An arginine, long and positively charged, stands out on one strand of this site, among aromatic, aliphatic and polar neighbours. It belongs to the target, a bacterial cupin type-2 domain-containing protein, and the binder is a nanobody.

Target sequence: MHDNEASATAPLQSFILTLPGPEVPYFPILSPPQSVTMRSGLVTLQMGGSVGEHSTKDNEEILVILEGAGEVEAAGYGRRPVKAGQVVFIPPATVHNVYNTDAAPLRYVFIVARAV

Starting nanobody: QVQLQESGGGLVQSGGSLRLSCAASRNLFGYLRMGWYRQAPGNQRELVASIDNVGITNYVDSVKGRFTISRDIAENTVYLQMNSLNPEDTAVYYCKGELQGYYDDEDYWGKGTQVTVSS

Modelled complex:
Amino acid sequence: MHDNEASATAPLQSFILTLPGPEVPYFPILSPPQSVTMRSGLVTLQMGGSVGEHSTKDNEEILVILEGAGEVEAAGYGRRPVKAGQVVFIPPATVHNVYNTDAAPLRYVFIVARAV
Amino acid sequence: QVQLQESGGGLVQSGGSLRLSCAASRNLFGYLRMGWYRQAPGNQRELVASIDNVGITNYVDSVKGRFTISRDIAENTVYLQMNSLNPEDTAVYYCKGELQGYYDDEDYWGKGTQVTVSS
């Protein structure tokens, strides 16, 4: 049973947002109550960085790789290369991490939706 | 770890102006929304003004046209310019920051700054 905080109380607005440059390590894009359920942000990893190991829990997630190259590691999938132009899907209850293995910044947008 | 510090409060005559500042200990790009709230004795804390990550502002009706919220990313600071103050504006003013996490948000509050408007 989902709790009562998922409902929007006011009309949602459409908006256009300009993403900042690679000097910004994390930039929020969207979360409730701007949206009903979705969350999104821009992650920029410098050379040798990683987002850190974490789990999707009760959510499903996609990553849209905008710039750079690196690797995605996910439970049950292994550690695989990614590069600009690719999209990654991560199912619920999946421990994963993202690594920048290149000299240029690795930049990606994540979009998260509640799955259960 | 995350800290918000208000300043700029004080005593002012009716019709006067004050500018409140809220300095953040982290870069403001990490905040989805920043806001000013106020609480007079015996009342609940109420939103006064907010500004989000795309620059959209909101104001409670009682302050529209008199108060202006703004932010300065380079100084890591959010401002509330308060003009044409009246005694009903007397309250403790709090800065609030909504920090977006991947799956959950976290709210941070400053300690507040007193504004007193004498008649």

All structures here, and all verdicts on whether binding rises, falls or holds, are computed rather than measured. Each variant mutates the reference, the best nanobody so far, which is initially the starting design. Numbering is sequential along each chain, not by an antibody scheme.

## Variant 1

What happens when CDR3 takes tyrosine 102 to methionine and aspartate 105 to glycine? The starting design has no reliable placement on the target, so its contacts are unknown.

Result: The variant ranks lower. It cannot be placed reliably either, so contacts offer no explanation.

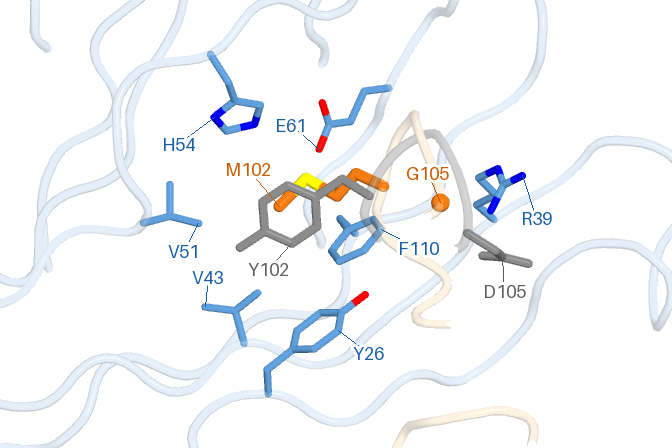
Tyrosine 102 to methionine and aspartate 105 to glycine near target Arg39 and His54, with old side chains gray, new ones orange and target residues blue. Here and below, any dashes link polar atoms that lie close in one sampled model; some don't hold up in repeat predictions, and the text doesn't count them.

## Variant 2

How do glutamine 100 to isoleucine and aspartate 104 to glutamine fare? Neither CDR3 residue has known partners yet.

Result: Predicted binding is weaker. The pose remains uncertain, and the two effects cannot be separated.

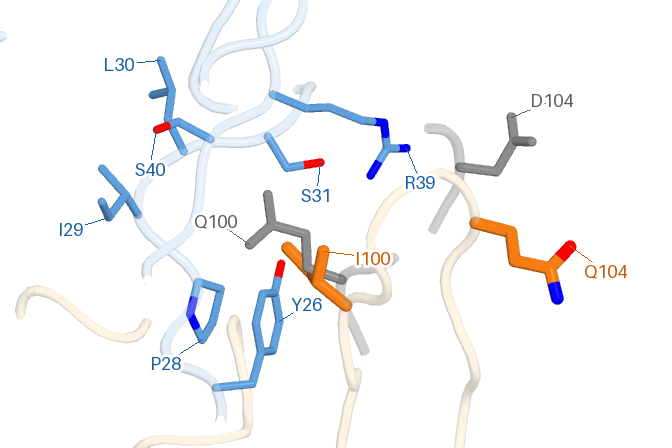
Glutamine 100 to isoleucine and aspartate 104 to glutamine, with target Tyr26, Ser31 and Arg39.

## Variant 3

What does aspartate 104 to tyrosine do alone, trading a charge for an aromatic ring?

Result: By the model, this nanobody is less likely to bind. No dependable pose shows why.

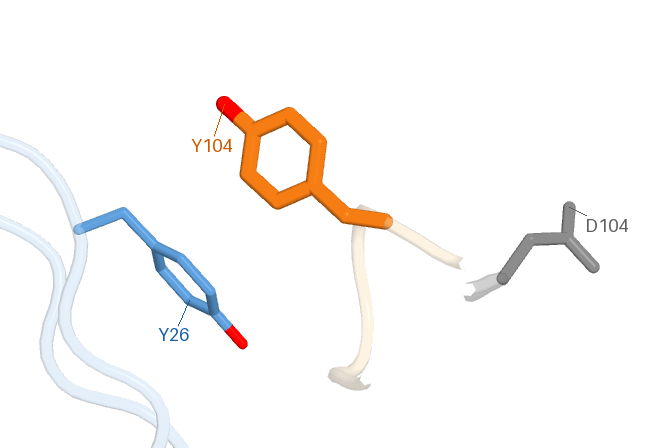
Aspartate 104 to tyrosine near target Tyr26, with the old binder laid onto the new pose.

## Variant 4

What follows from leucine 28 to lysine and tyrosine 31 to phenylalanine, both in CDR1 and without known contacts?

Result: Predicted binding is far stronger, and this variant becomes the reference. A definite pose emerges, in which binder Lys28 grazes target Tyr26 and Val51, and binder Phe31 grazes target Pro28. Such light contacts hardly explain the gain, but one or both mutations may help the loop settle.

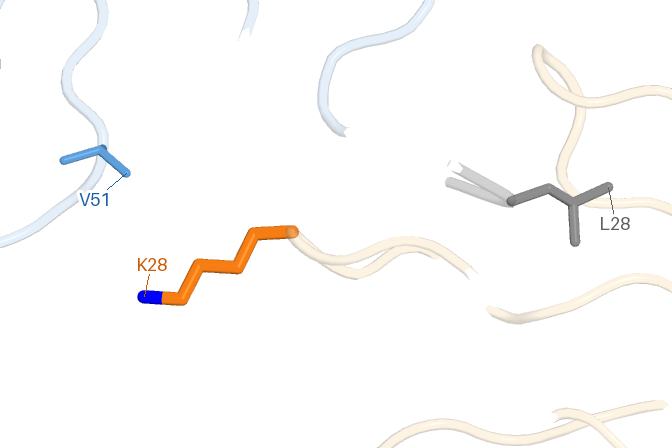
Leucine 28 to lysine near target Val51, with the old binder laid onto the new pose.

## Variant 5

What about glycine 30 to asparagine with aspartate 107 to leucine? In CDR1, Gly30 brushes target Tyr26 and Pro28, while Asp107 in CDR3 has no lasting partner.

Result: The pair ranks far lower. Binder Asn30 rests against target Pro28, and Leu107 stays unengaged. Framework Ile73 loses target Val24, hinting that a side chain at position 30 displaces the nanobody.

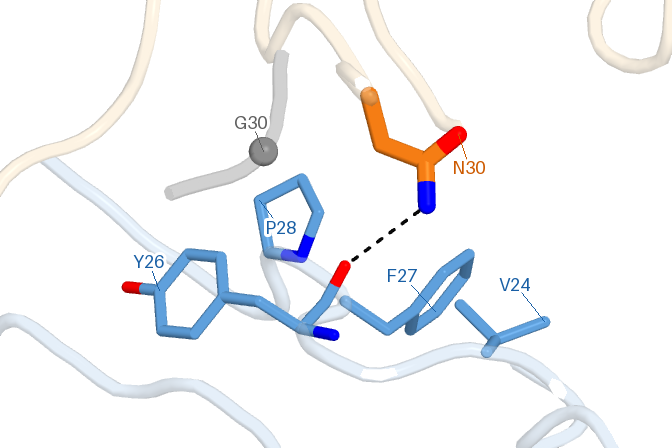
Glycine 30 to asparagine, with target Tyr26, Phe27 and Pro28.

## Variant 6

Does isoleucine 56 to arginine matter? This CDR2 isoleucine makes no consistent contact with the target.

Result: Predicted binding is essentially unchanged, and the mutation is not kept. Binder Arg56 only skims target Gln13, Phe15 and Gln34, which suggests a peripheral position.

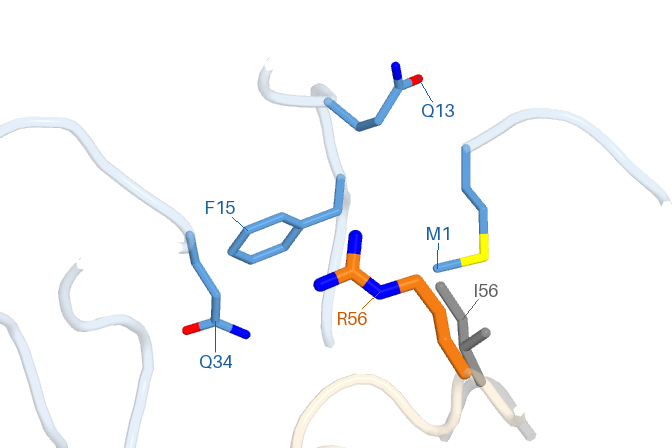
Isoleucine 56 to arginine, with target Gln13, Phe15 and Gln34.

## Variant 7

What is the effect of phenylalanine 29 to valine? The CDR1 ring lies against target Tyr26.

Result: The variant ranks lower. Valine scarcely reaches that tyrosine, and binder Tyr103 loses target Glu61 and Val112. The larger ring probably steadies the whole pose.

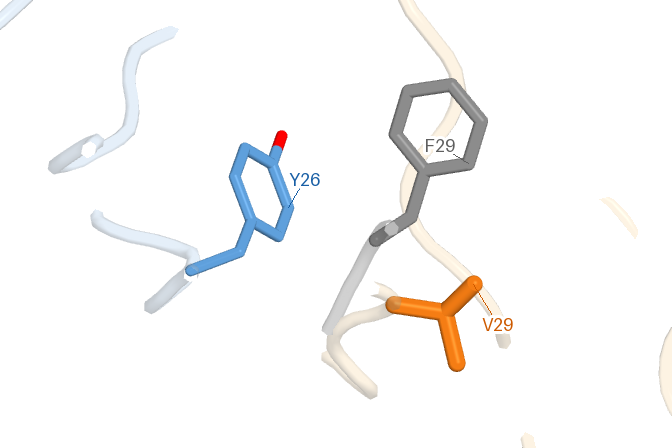
Phenylalanine 29 to valine, with target Tyr26.

## Variant 8

How does glutamine 100 to phenylalanine fare? The glutamine packs against target Tyr26 and Pro28, and hydrogen-bonds to target Tyr26, Ser31 and the backbones of Leu30 and Ser40.

Result: The model finds binding far less likely and gives no trustworthy pose. An amide both donates and accepts hydrogen bonds, so the bulky nonpolar ring probably leaves those partners unsatisfied.

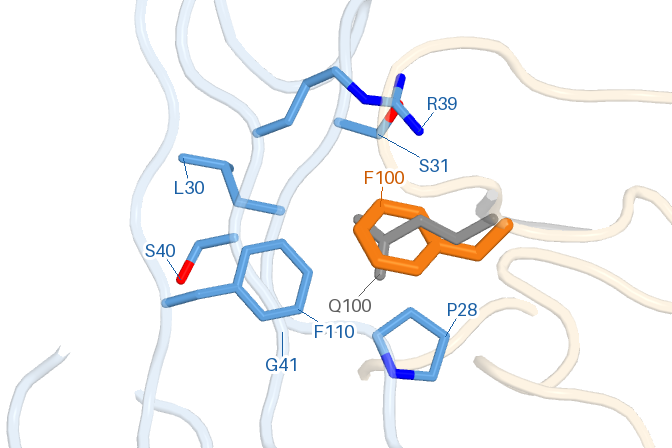
Glutamine 100 to phenylalanine, with target Leu30, Ser31 and Ser40.

## Variant 9

What do tyrosine 103 to threonine and aspartate 105 to glutamine do? In CDR3, Tyr103 nestles against target His54, Ser55, Thr56, Asn59 and Val112 and hydrogen-bonds to Glu61. Binder Asp105 hydrogen-bonds to target Ser31 and forms a salt bridge with Arg39.

Result: Predicted binding weakens. Binder Thr103 has only a backbone hydrogen bond to target Arg39, and Gln105 merely brushes target Ser31, Pro32 and Arg39. Losing the ring, the charge or both could be responsible.

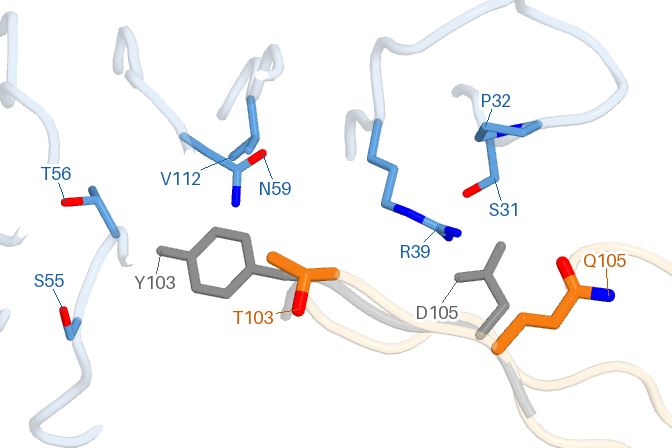
Tyrosine 103 to threonine and aspartate 105 to glutamine, with target Ser31, Arg39 and Val112.

## Variant 10

What comes of glycine 101 to leucine with tyrosine 103 to arginine? The glycine's backbone hydrogen-bonds to target Arg39, and the tyrosine occupies the pocket by target His54 and Val112.

Result: This design ranks far lower, and its placement becomes uncertain. Leucine may crowd the loop, and arginine may fit poorly where a flat ring sits.

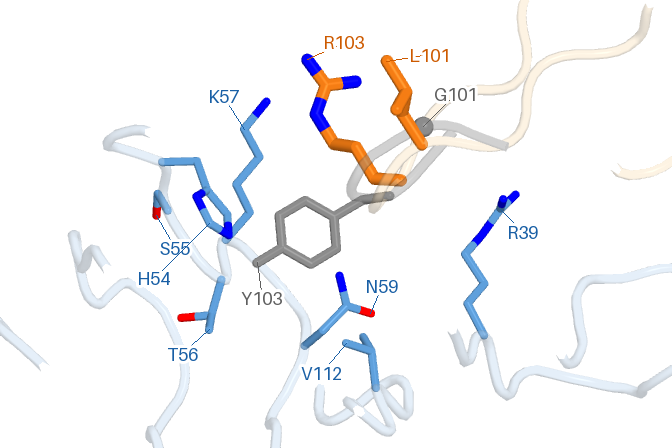
Glycine 101 to leucine and tyrosine 103 to arginine, with target Arg39, His54 and Val112.

## Variant 11

What does glycine 30 to phenylalanine do alone, where glycine lightly meets target Tyr26 and Pro28?

Result: Modelled binding is far weaker. The ring packs against target Val24 and Phe27, but binder Phe29, Leu32 and Ile73 lose their packing on target Tyr26, Ser31 and Val24, respectively. The new contact apparently comes at the expense of the surrounding fit.

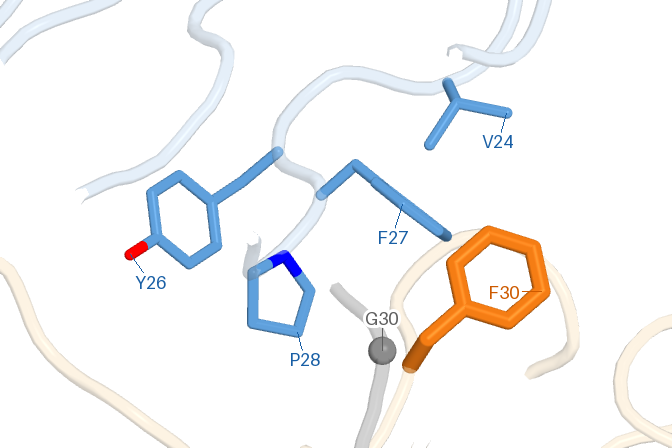
Glycine 30 to phenylalanine near target Val24 and Phe27, with the old binder laid onto the new pose.

## Variant 12

How does asparagine 53 to threonine combine with glutamine 100 to phenylalanine? In CDR2, Asn53 hydrogen-bonds to target Gln34 and the backbones of Pro28 and Ile29. Binder Gln100 holds its network around target Tyr26 and Ser31.

Result: The combination ranks far lower, with no settled pose. The phenylalanine does this alone, so the threonine's effect is unknown.

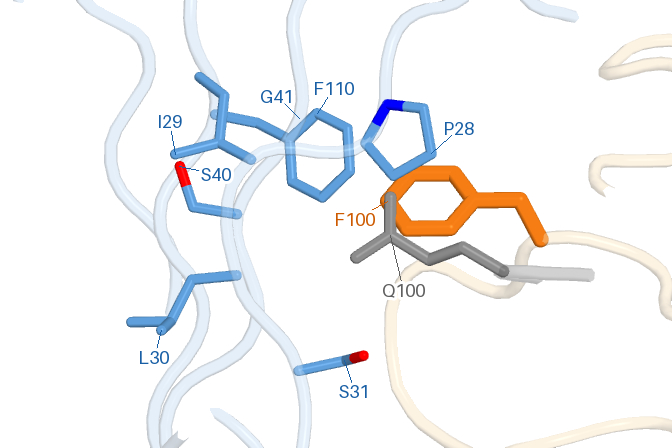
Glutamine 100 to phenylalanine, with target Pro28, Ile29 and Ser31.

## Variant 13

What happens with glycine 30 to alanine and tyrosine 103 to aspartate? The glycine sits by target Tyr26 and Pro28, and the tyrosine bonds to target Glu61.

Result: Binding is far less likely, by the model. Binder Ala30 gains a backbone hydrogen bond with target Tyr26 and packs against Phe27, while binder Asp103 forms a salt bridge with target Lys57. These gains probably cannot offset an emptied pocket, a shifted CDR1 or both.

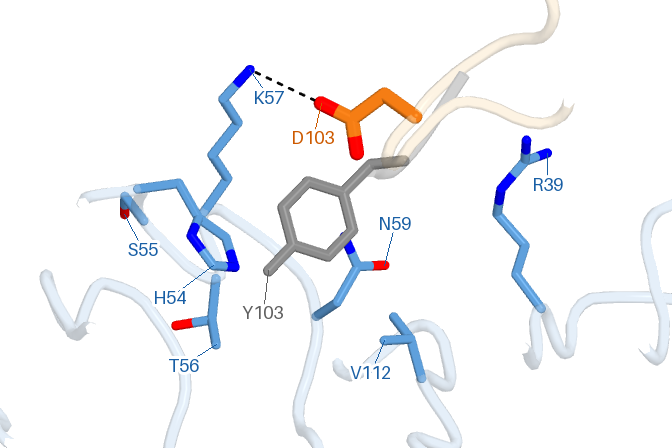
Tyrosine 103 to aspartate, with target His54, Lys57 and Val112.

## Variant 14

What about lysine 28 to isoleucine with aspartate 105 to serine? The lysine grazes target Tyr26 and Val51, and the aspartate engages target Ser31 and Arg39.

Result: Predicted binding is much weaker, and no clear pose remains. Serine cannot form the salt bridge, and the lysine may matter more than its contacts suggest.

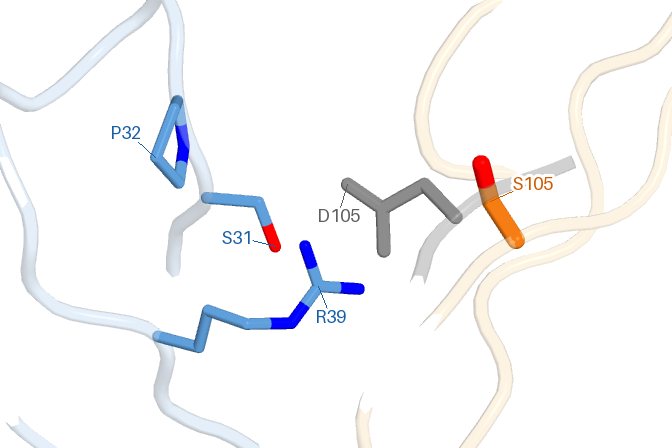
Aspartate 105 to serine, with target Ser31, Pro32 and Arg39.

## Variant 15

How does aspartate 104 to tyrosine fare in the present reference? The aspartate hydrogen-bonds to target Arg39 through its backbone.

Result: The variant ranks higher and becomes the reference. Binder Tyr104 keeps the same bond, so contacts do not explain the gain. This mutation ranks lower in the starting design, so its value appears to depend on the CDR1 mutations.

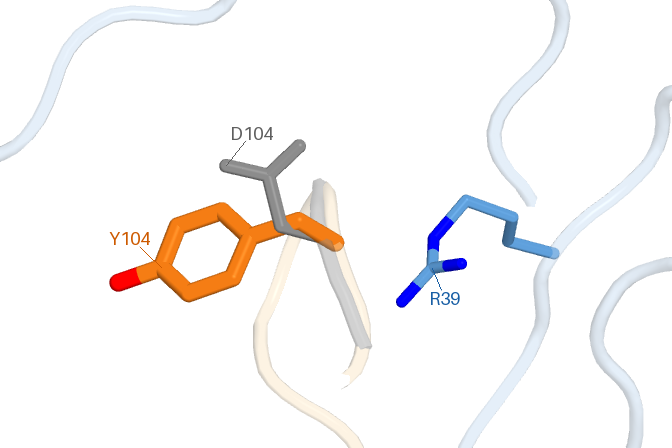
Aspartate 104 to tyrosine, with target Arg39.

## Variant 16

What follows from glycine 30 to arginine and tyrosine 102 to histidine? The glycine still brushes target Tyr26 and Pro28. The tyrosine packs against target His54 and hydrogen-bonds to the Val51 backbone, while its own backbone bonds to target Arg39.

Result: Computed binding is far weaker. The pose shifts, leaving binder Arg30 without a steady partner and His102 against target Tyr26, Val43 and Phe110. Binder Leu32, Asn53 and Ile73 lose contacts, a disruption either mutation could cause.

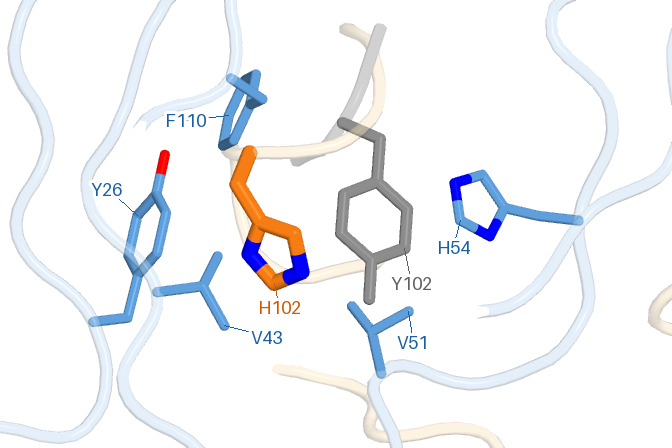
Tyrosine 102 to histidine, with target Tyr26, Val43 and Phe110.

## Variant 17

What do tyrosine 102 to asparagine and tyrosine 104 to phenylalanine do? Both tyrosines bond to target Arg39 through their backbones, and the first also meets target Val51 and His54.

Result: The pair ranks lower. Binder Asn102 only grazes target Arg39, Phe104 has no stable contact, and Tyr103 loses target Ser55 and Val112. The side chains probably help position the loop's backbone.

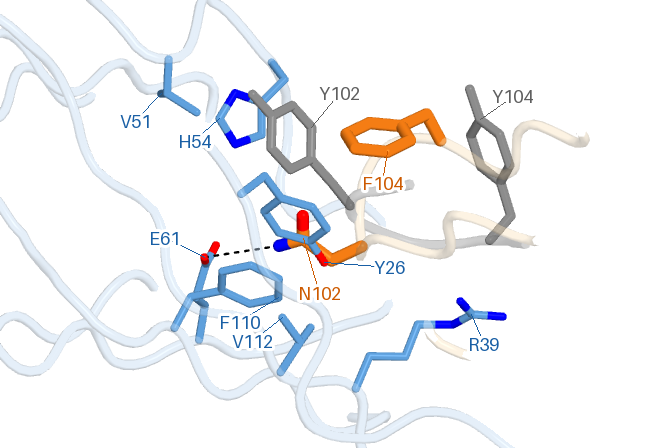
Tyrosine 102 to asparagine and tyrosine 104 to phenylalanine, with target Arg39, Val51 and His54.

## Variant 18

How do tyrosine 103 to tryptophan and aspartate 107 to tryptophan fare? The tyrosine sits in its pocket, bonded to target Glu61, and the aspartate just reaches target His2.

Result: The model rates binding far less likely. Binder Trp103 lies against target Thr56 and Lys57, and Trp107 finds no lasting partner. The larger ring may not fit the pocket.

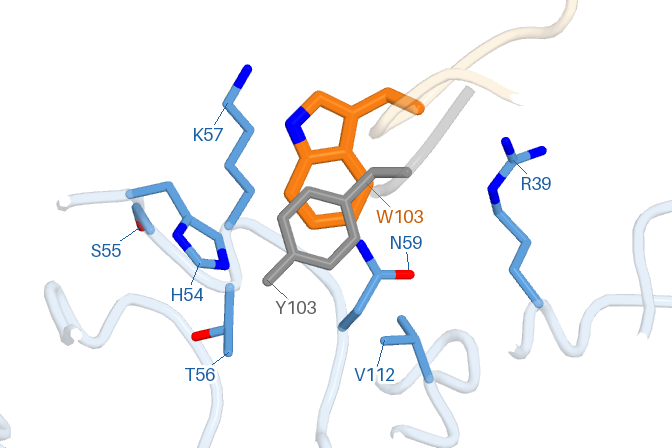
Tyrosine 103 to tryptophan, with target Thr56, Lys57 and Val112.

## Variant 19

What is the effect of glycine 30 to aspartate, beside target Tyr26 and Pro28?

Result: Predicted binding is far weaker, with no reliable pose. Every variant replacing this glycine ranks far lower, suggesting that the loop needs its small size or backbone flexibility.

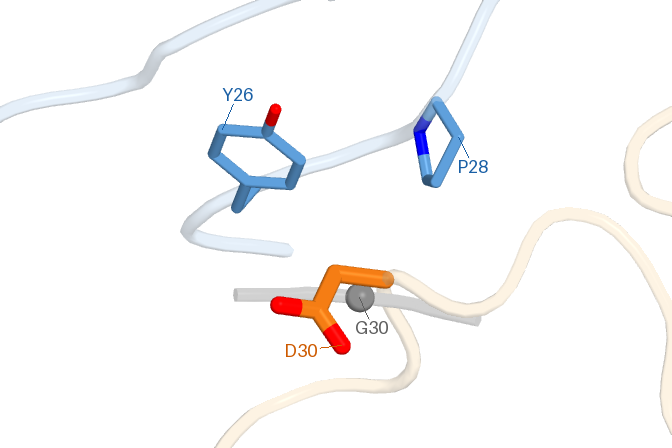
Glycine 30 to aspartate near target Tyr26 and Pro28, with the variant laid onto the earlier design's pose.

## What the predictions favor

The best design is variant 15, carrying leucine 28 to lysine, tyrosine 31 to phenylalanine and aspartate 104 to tyrosine. It ranks far higher than the start, and its interface is confidently predicted.

Final nanobody: QVQLQESGGGLVQSGGSLRLSCAASRNKFGFLRMGWYRQAPGNQRELVASIDNVGITNYVDSVKGRFTISRDIAENTVYLQMNSLNPEDTAVYYCKGELQGYYYDEDYWGKGTQVTVSS

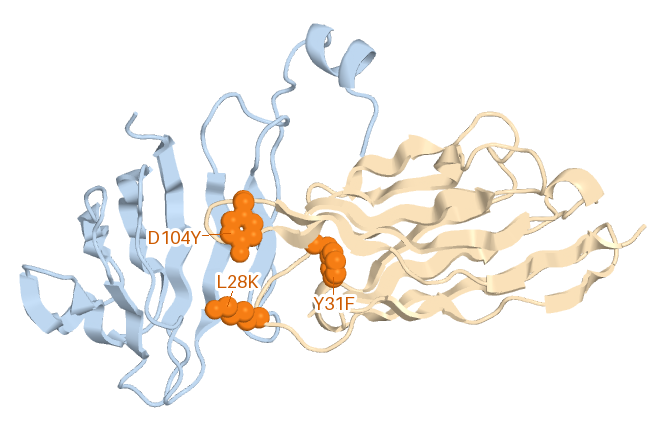
The final complex, with the target pale blue, the binder pale orange and side chains that differ from the start as orange spheres.

The predictions favor a CDR3 that presents the backbones of Gly101, Tyr102 and Tyr104 to target Arg39, with Asp105 supplying the opposite charge. They favor an amide at binder position 100 for its hydrogen bonds, and tyrosines at 102 and 103 to pack by target His54, the latter also reaching target Glu61. The evidence for positions 101, 102, 103 and 105 comes only from paired mutations.

Elsewhere on the binder, the model prefers an aromatic ring at 29 against target Tyr26, glycine at 30, and Lys28 with Phe31, the background in which Tyr104 helps. Binder Asn53 adds hydrogen bonds, while Leu32, Val54 and Ile73, never mutated here, supply nonpolar packing.

The predictions disfavor adding a side chain at binder position 30, shrinking 29, making 100 nonpolar, replacing Tyr103 or removing the charge at 105, even when new contacts appear in exchange.